# Minibinder variants against a Bacillus cereus group SH3b domain-containing protein

The target is an SH3b domain-containing protein from the Bacillus cereus group.

Target sequence: MWTHKDITYKLGGTDHEDPLDYLKSHGVSESKFRTDVLKAYNGHSVTVEAKPQPSESVTEASGVAYIDGFNVNLRSGPSTSNVVIRQLEKGESYKVWGKLGNWLNLGGNQWIYHDSSYIRYNSGKDESIIGKRVESKVNSLNYYNRPTWNKSYAAGTVDTGLGFTIIDKISVNGSPQYKVKNSRGNVFYITASLYYVQVK

Starting binder sequence: QPLPPVPELIEIARRLLRRVRAAGGDSEKVQQLAHSQEFDGLGLGMLQRFPKAYEKADQRMADNMSAEQLEAELRRMLAELERQ

A model of the two together, with the target as the first chain:
Amino acid sequence: MWTHKDITYKLGGTDHEDPLDYLKSHGVSESKFRTDVLKAYNGHSVTVEAKPQPSESVTEASGVAYIDGFNVNLRSGPSTSNVVIRQLEKGESYKVWGKLGNWLNLGGNQWIYHDSSYIRYNSGKDESIIGKRVESKVNSLNYYNRPTWNKSYAAGTVDTGLGFTIIDKISVNGSPQYKVKNSRGNVFYITASLYYVQVK
Amino acid sequence: QPLPPVPELIEIARRLLRRVRAAGGDSEKVQQLAHSQEFDGLGLGMLQRFPKAYEKADQRMADNMSAEQLEAELRRMLAELERQ
Repeated sequence: MWTHKDITYKLGGTDHEDPLDYLKSHGVSESKFRTDVLKAYNGHSVTVEAKPQPSESVTEASGVAYIDGFNVNLRSGPSTSNVVIRQLEKGESYKVWGKLGNWLNLGGNQWIYHDSSYIRYNSGKDESIIGKRVESKVNSLNYYNRPTWNKSYAAGTVDTGLGFTIIDKISVNGSPQYKVKNSRGNVFYITASLYYVQVK
Repeated sequence: QPLPPVPELIEIARRLLRRVRAAGGDSEKVQQLAHSQEFDGLGLGMLQRFPKAYEKADQRMADNMSAEQLEAELRRMLAELERQ
């Protein structure tokens, strides 16, 4: 039996670093709590408000923000003085609707600070497919519970014409996958090879 | 829009064959190769240039190919390319 907290805590089940992936994506000395990163925005908020910018108004933006850190603050507005609504976790992704300086609007009163150490923001091609449907072109096409090509982690198969809603595109050992969800919101991974799938 | 030239497709097929053989039967690596952008590009090139030959290959292709199956498909593609 597991709970929402148990799923979140899986981050610390093994000291949660894959040594190769962790060293490649983050600095060597990144702390377990990452408290200094999550707390550090006070200075930037003050500085941003004090800057002699032509306009500090919200501008339309597009793209997808991928959460690559732990306990990333989601705030009610574009400053560290705004209340934290909740924290976001590594592996989540969100459509970006606007921005103000380094603050990304995720819709309504939902804002994150774009720091490249824990947010990957892609404003380009991947955004154009988010929310679209990917459908299989073959019978018995595998989909997986994790980003892998190992069939022992296949969650099941889909036949021709069946598919999912795209929420991200990733590379798995050099070959592309879509991170997807079904109508119930369950997350899976499926090939992004145009030989096997098409995007609607 | 120009199709990939046949010599380029030959080089892609030969490179994929080397990688399949180097995988040593590792099913995860074979699966990764069968879904690679290189294999996707090769398959598209074969469909564009040899639609009847490729249509048969496409009908045989399913997910979870073994190393032998993927190697056999690559060899069929290479033979078709070298005949031209």

All structures and binding outcomes here are computed predictions, and none comes from an experiment.

## Design 1: H35V

H35V vs. the starting design: predicted to be much weaker. H35, on binder helix 2, lies against target W149, T191 and Y196 and hydrogen bonds to T191. With valine, the binder has no reliable placement. Valine is shorter and its side chain cannot hydrogen bond, so it probably fails to replace either role.

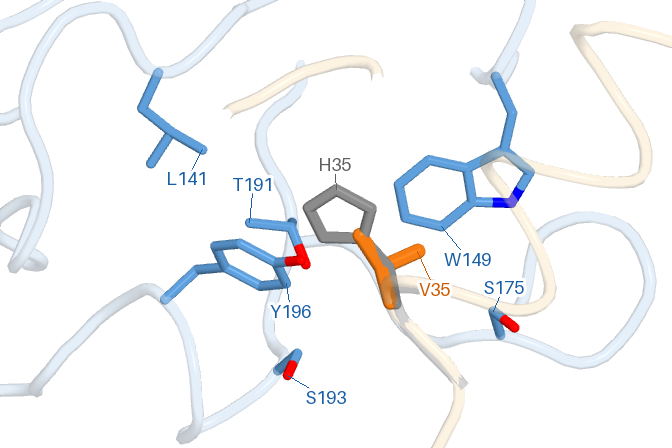
H35V on the earlier pose near target W149, T191 and Y196, with the old side chain gray, the new one orange and target residues blue. Here and below, any dashes link polar atoms that lie close in one sampled model; the description keeps to bonds found in a majority of the models.

## Design 2: E28K+F39L

E28K+F39L is expected to leave the binder holding the target far less tightly. Binder E28 hydrogen bonds to target T148 and rests against W149 and N150, while binder F39 meets target Y195. The variant does not dock convincingly. The reversed charge, the lost aromatic ring or both could be responsible.

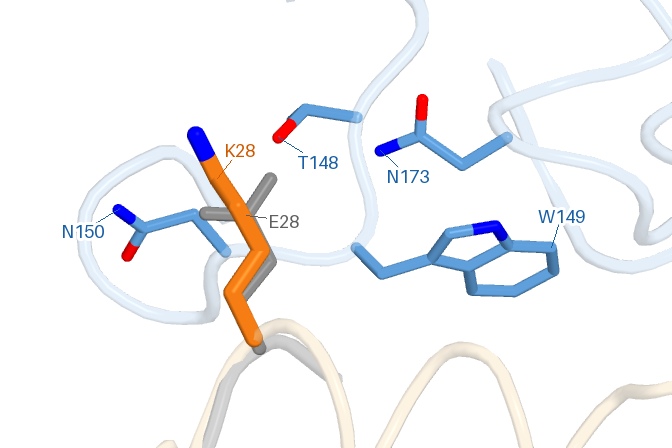
E28K on the earlier pose, beside target T148, W149 and N150.

## Design 3: D63Q

With D63Q installed, the design is predicted to be a far inferior binder. D63, on binder helix 4, touches target L141 and N142 and hydrogen bonds to both the backbone and side chain of N142. Glutamine gives no dependable complex, perhaps because a longer, neutral side chain cannot reproduce those bonds. The starting design remains the current lead.

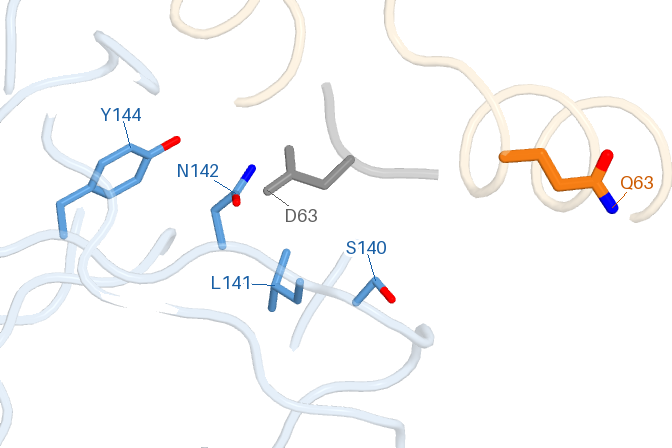
D63Q on the earlier pose, beside target L141 and N142.

## Design 4: D40H+L47K

When D40H+L47K is introduced, the modelled complex is tighter. On binder helix 3, D40 touches target L194 and hydrogen bonds to the backbone of L194 and Y195. H40 gives up those bonds and lies against both residues. Binder position 47 makes no lasting contact before or after, and binder D63 keeps only its backbone bond at target N142.

The histidine ring may suit this hydrophobic patch, or lysine may help indirectly; the two are not separated. Both changes carry forward in the current lead.

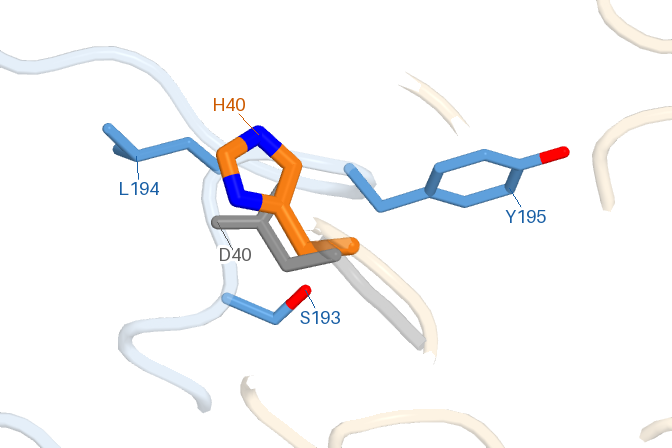
D40H beside target L194 and Y195, with the old binder overlaid on the new pose.

## Design 5: Q32W+A62Y

Here's what Q32W+A62Y does to this binder: it sharply lowers predicted affinity. Binder Q32 fits against target W149, N173 and S175, hydrogen bonding to the N173 backbone and to S175. W32 still touches W149 and N173, but only its backbone bond to S175 survives.

Binder A62 bonds through its backbone to target Y196, which Y62 merely grazes, and binder H40 loses contact with target Y195. Either large ring may be a poor trade for the lost hydrogen bonds.

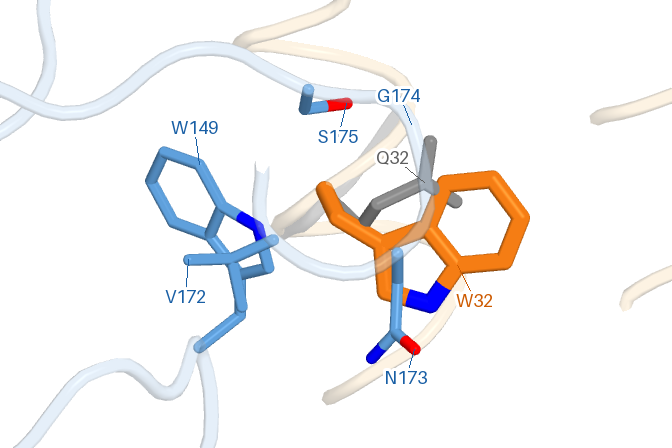
Q32W among target W149, N173 and S175.

## Design 6: R18Y+Q32M

R18Y+Q32M vs. the current lead: computed to be much weaker. The binder adopts a different pose, in which M32 has no persistent target contact. Binder position 18, on helix 1, has none in either design. Methionine is near glutamine in size but lacks its amide, which suggests that the hydrogen bonds matter, although R18Y may contribute.

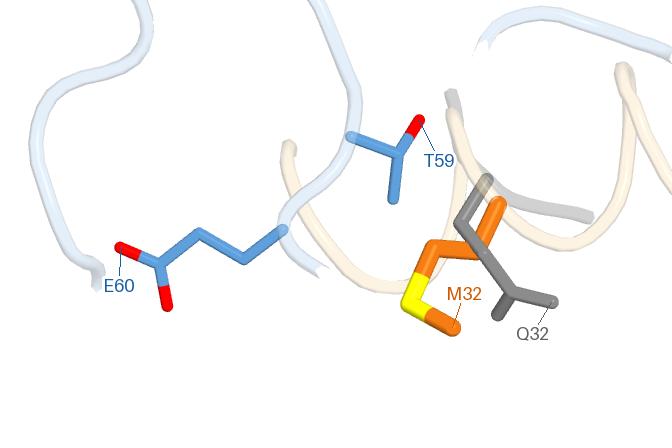
Q32M with target T59 and E60, the old binder overlaid on the new pose.

## Design 7: M61S+D63I

M61S+D63I is predicted to leave the binder gripping the target much less tightly. Binder M61 contacts target V138, Y195 and Y196, whereas serine only brushes V138 and N139. Binder I63 lies along target S140, L141 and N142 without aspartate's bond to the N142 backbone.

Elsewhere, binder Q31 loses its hydrogen bond to target Y144, and the backbone of binder A34 gains one to target Y196. Lost hydrophobic packing and lost polar contacts are both plausible causes.

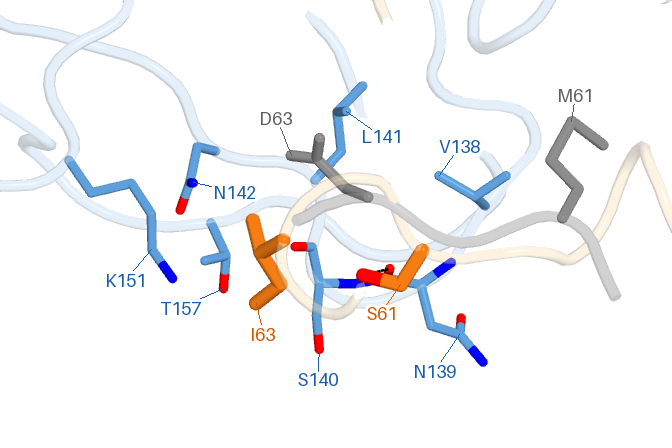
M61S+D63I near target V138, N139, L141 and N142.

## Design 8: H35Q+Q37K

With H35Q+Q37K installed, the design is expected to prove a much poorer binder. In the current lead, binder H35 bonds to target T191 and binder Q37 touches target P176. The variant cannot be placed with confidence. Glutamine can hydrogen bond, but may not replace a flat ring next to target W149 and Y196. Any effect of Q37K is unresolved.

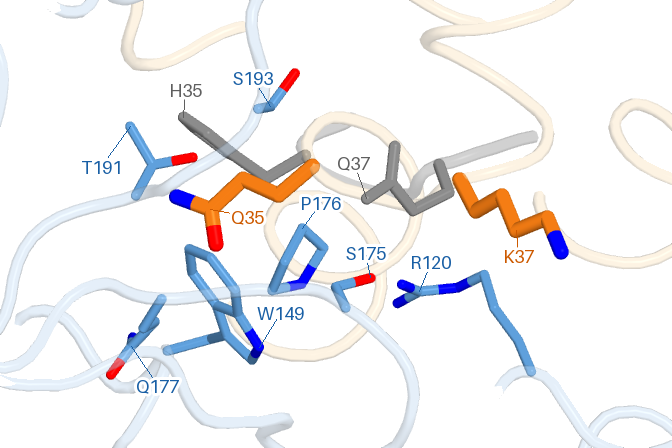
H35Q+Q37K on the earlier pose, near target W149, P176 and T191.

## Design 9: H35Q+H40D

When H35Q+H40D is introduced, the predicted complex is far weaker. The changes remove the binder's rings beside target W149 and beside target L194 and Y195, and no clear binding mode emerges. The starting design docks with D40, so H35Q is the likelier cause.

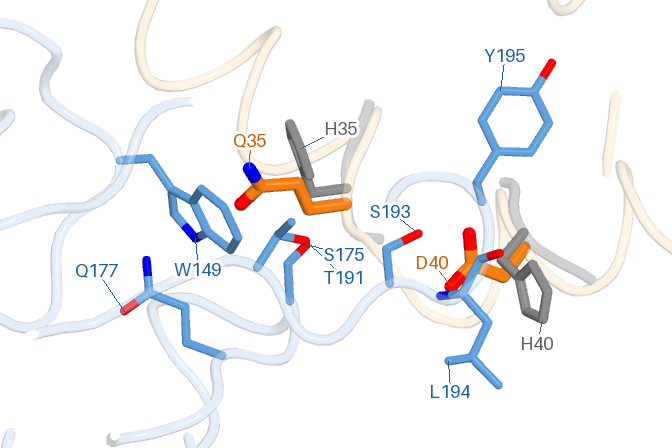
H35Q+H40D on the earlier pose, near target W149, T191, L194 and Y195.

## Design 10: E38D+D63R

Here's what E38D+D63R does to this binder: it greatly reduces computed affinity. Binder E38 has no regular target partner, while binder D63 touches target L141 and bonds to the N142 backbone. The variant's placement is uncertain. Long, positive arginine is probably a poor substitute for a short hydrogen bond acceptor, though E38D is not tested alone.

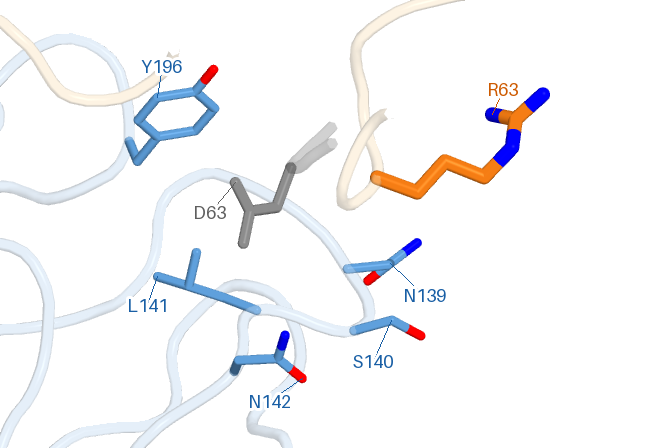
D63R beside target S140, L141 and N142.

## Design 11: G41P+D63Q

G41P+D63Q vs. the current lead: much weaker in the prediction. Binder Q63 keeps none of aspartate's contacts with target L141 and N142, and binder position 41 makes no lasting contact either way. The pose shifts, binder Q31 loses its bond to target Y144, and binder H40 trades packing against target Y195 for a bond to its backbone.

D63Q is already unfavorable alone in design 3, and proline may also distort helix 3.

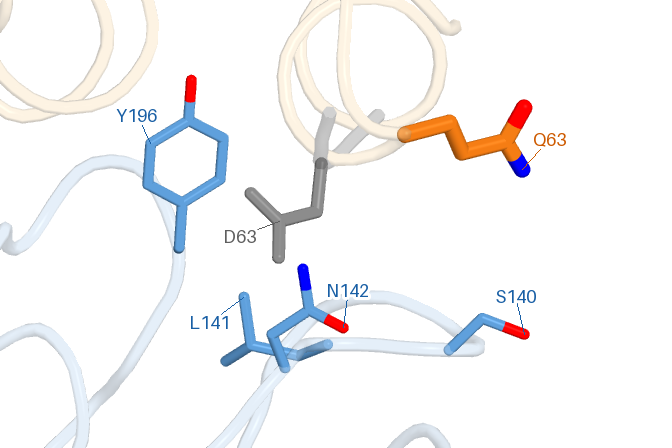
D63Q beside target L141, N142 and Y196.

## Design 12: H35E+H40D

In the model, H35E+H40D leaves the binder attached far less tightly. No trustworthy pose remains to compare with the two histidines' contacts. As in design 9, suspicion falls mainly on binder position 35, where glutamate would bring a negative charge against target W149 and Y196.

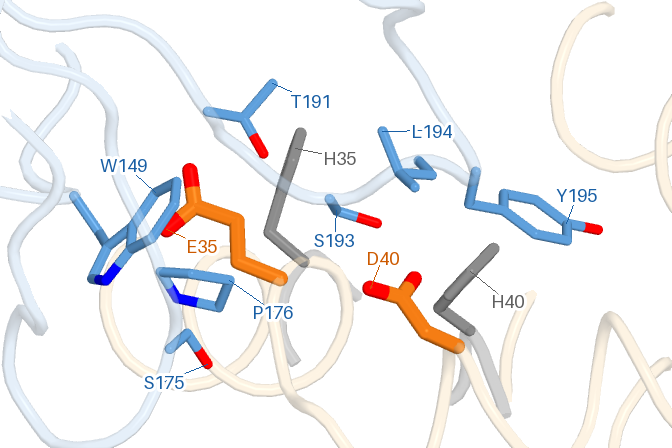
H35E+H40D on the earlier pose, near target W149, T191, L194 and Y195.

## Design 13: E8R+H35E

With E8R+H35E installed, the design is computed to be a far inferior binder. Binder E8, on helix 1, has no stable target contact, and H40 is retained, yet the variant again lacks a credible pose. This points toward the loss of binder H35's fit against target W149, T191 and Y196, without ruling out E8R.

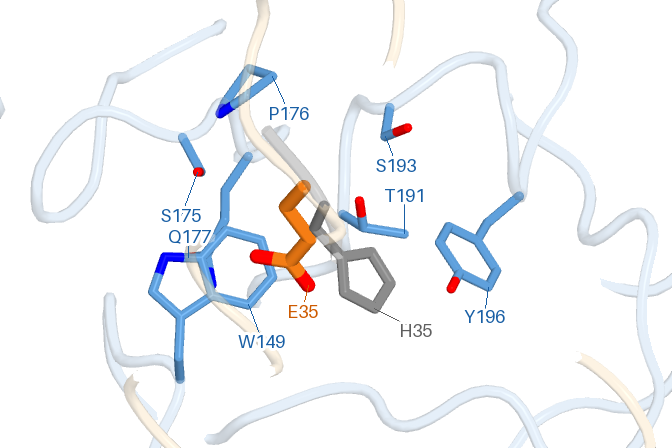
H35E on the earlier pose, near target W149, T191 and Y196.

## Design 14: S27R+Y54G

When S27R+Y54G is introduced, the complex is expected to be weaker. Binder Y54 leans on target Y195, a contact that glycine loses, and neither residue at binder position 27 engages the target consistently. The pose shifts, and binder D63 regains a hydrogen bond to target N142. Lost aromatic packing or a more flexible helix 4 could explain the decline, though S27R may share in it.

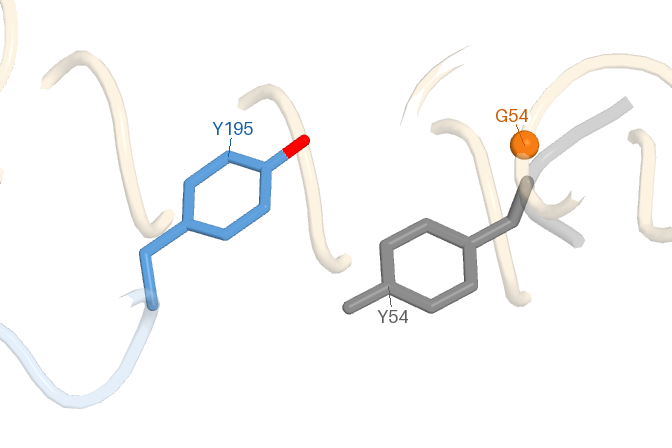
Y54G beside target Y195.

## Design 15: I12N+Q31V

Here's what I12N+Q31V does to this binder: it raises predicted affinity. Binder Q31 touches target W149 and hydrogen bonds to Y144. V31 drops that bond and sits against target W149 and K151. Binder position 12 has no sustained contact in either form.

As the pose shifts, binder A34 gains a backbone bond to target Y196, binder K47 reaches target Y195, and binder D58 meets target V138, while binder D63 leaves target L141. A compact hydrophobic side chain may suit the tryptophan ring and lysine's aliphatic stem, but Q31V is not isolated. Both changes join the current lead.

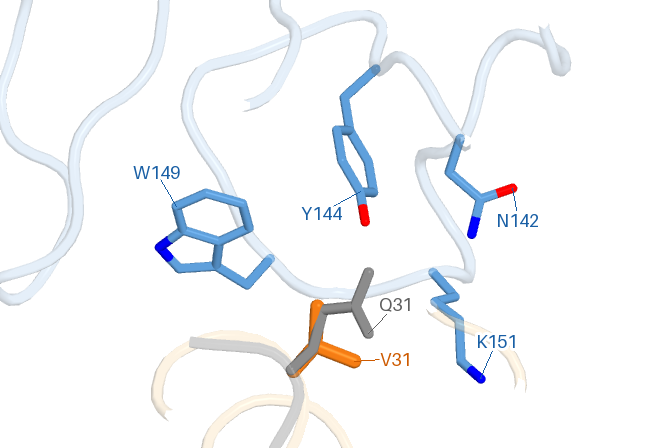
Q31V near target Y144, W149 and K151.

## Design 16: H35Q+D58A

H35Q+D58A vs. the current lead: predicted to be far weaker. Before the changes, binder H35 holds its place at target W149, T191 and Y196. Binder D58 contacts target V138, Y195 and Y196 and bonds through its backbone to Y195. Afterward the binder has no reliable pose, so the contacts cannot show which change is responsible.

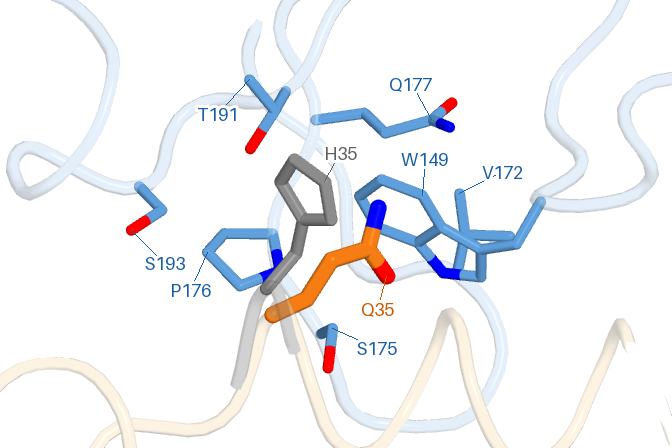
H35Q on the earlier pose, near target W149, S175 and T191.

## Design 17: D58A

D58A is expected to leave the binder holding the target more tightly. Alanine stays against target Y195 and Y196 but loses the V138 contact and the backbone bond to Y195. Binder M65 gains packing against target Y196, while binder K47 and A62 lose theirs against target Y195 and Y196, respectively.

A methyl group is plausibly easier to bury beside two tyrosines than a carboxylate. D58A carries forward, and because design 16 differs from this one only by H35Q, that change accounts for its drop.

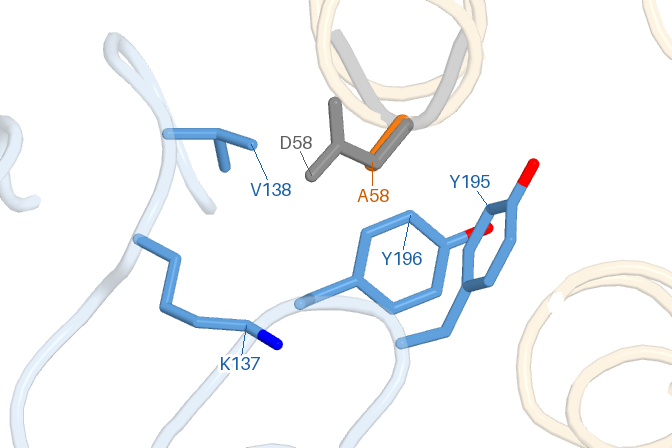
D58A near target V138, Y195 and Y196.

## Design 18: E28L

With E28L installed, the design is predicted to prove a much poorer binder. Binder E28 hydrogen bonds to target T148 and lies against W149 and N150, whereas leucine yields no convincing complex. Neither leucine nor the lysine of design 2 has a side chain that accepts hydrogen bonds, so this loop probably favors an acceptor, a negative charge or both.

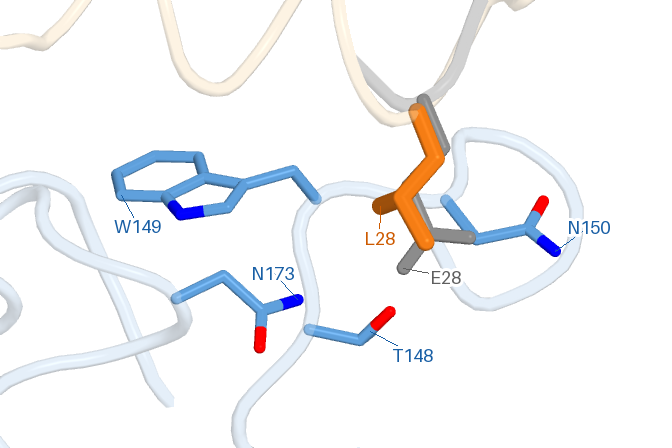
E28L on the earlier pose, beside target T148, W149 and N150.

## What the target wants from a binder

The best overall is design 17, which carries I12N+Q31V+D40H+L47K+D58A. It has a confidently modelled interface and is predicted to bind far more strongly than the starting design.

Final binder sequence: QPLPPVPELIENARRLLRRVRAAGGDSEKVVQLAHSQEFHGLGLGMKQRFPKAYEKAAQRMADNMSAEQLEAELRRMLAELERQ

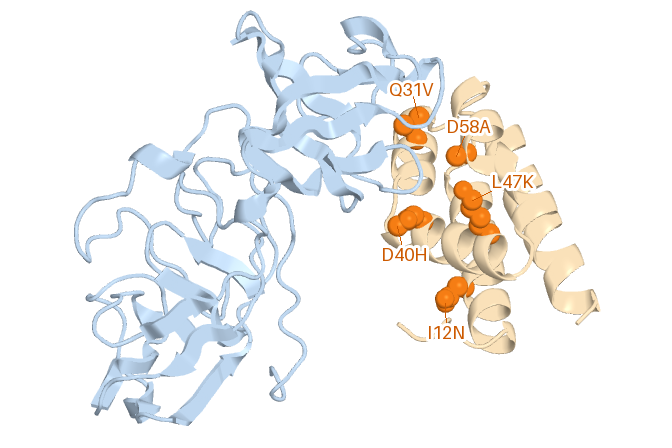
The whole final complex, with the target pale blue, the binder pale orange and side chains that differ from the start as orange spheres.

On binder helix 2, the predictions favor side chains that pack around target W149 while making specific hydrogen bonds: glutamate at 28 for target T148, glutamine at 32 for target N173 and S175, and histidine at 35 for target T191. Single changes support positions 28 and 35, while the case for 32 rests on paired changes. Binder position 31 can be small and hydrophobic.

Around target L194, Y195 and Y196, the favored design uses rings and nonpolar side chains: binder F39, H40, A58, M61 and M65. Only alanine at 58 has its benefit shown alone. Binder Q59 and A62 cover target V138, with Q59 also bonding to the N139 backbone.

The predictions argue against replacing binder E28, Q32 or H35, or putting aspartate at 58 beside the target's tyrosines. Shrinking binder F39, Y54 or M61 also fares badly, though always alongside another change. Aspartate remains the safer choice at binder position 63: it is not among the final contacts, but every design that replaces it is predicted to bind much more weakly.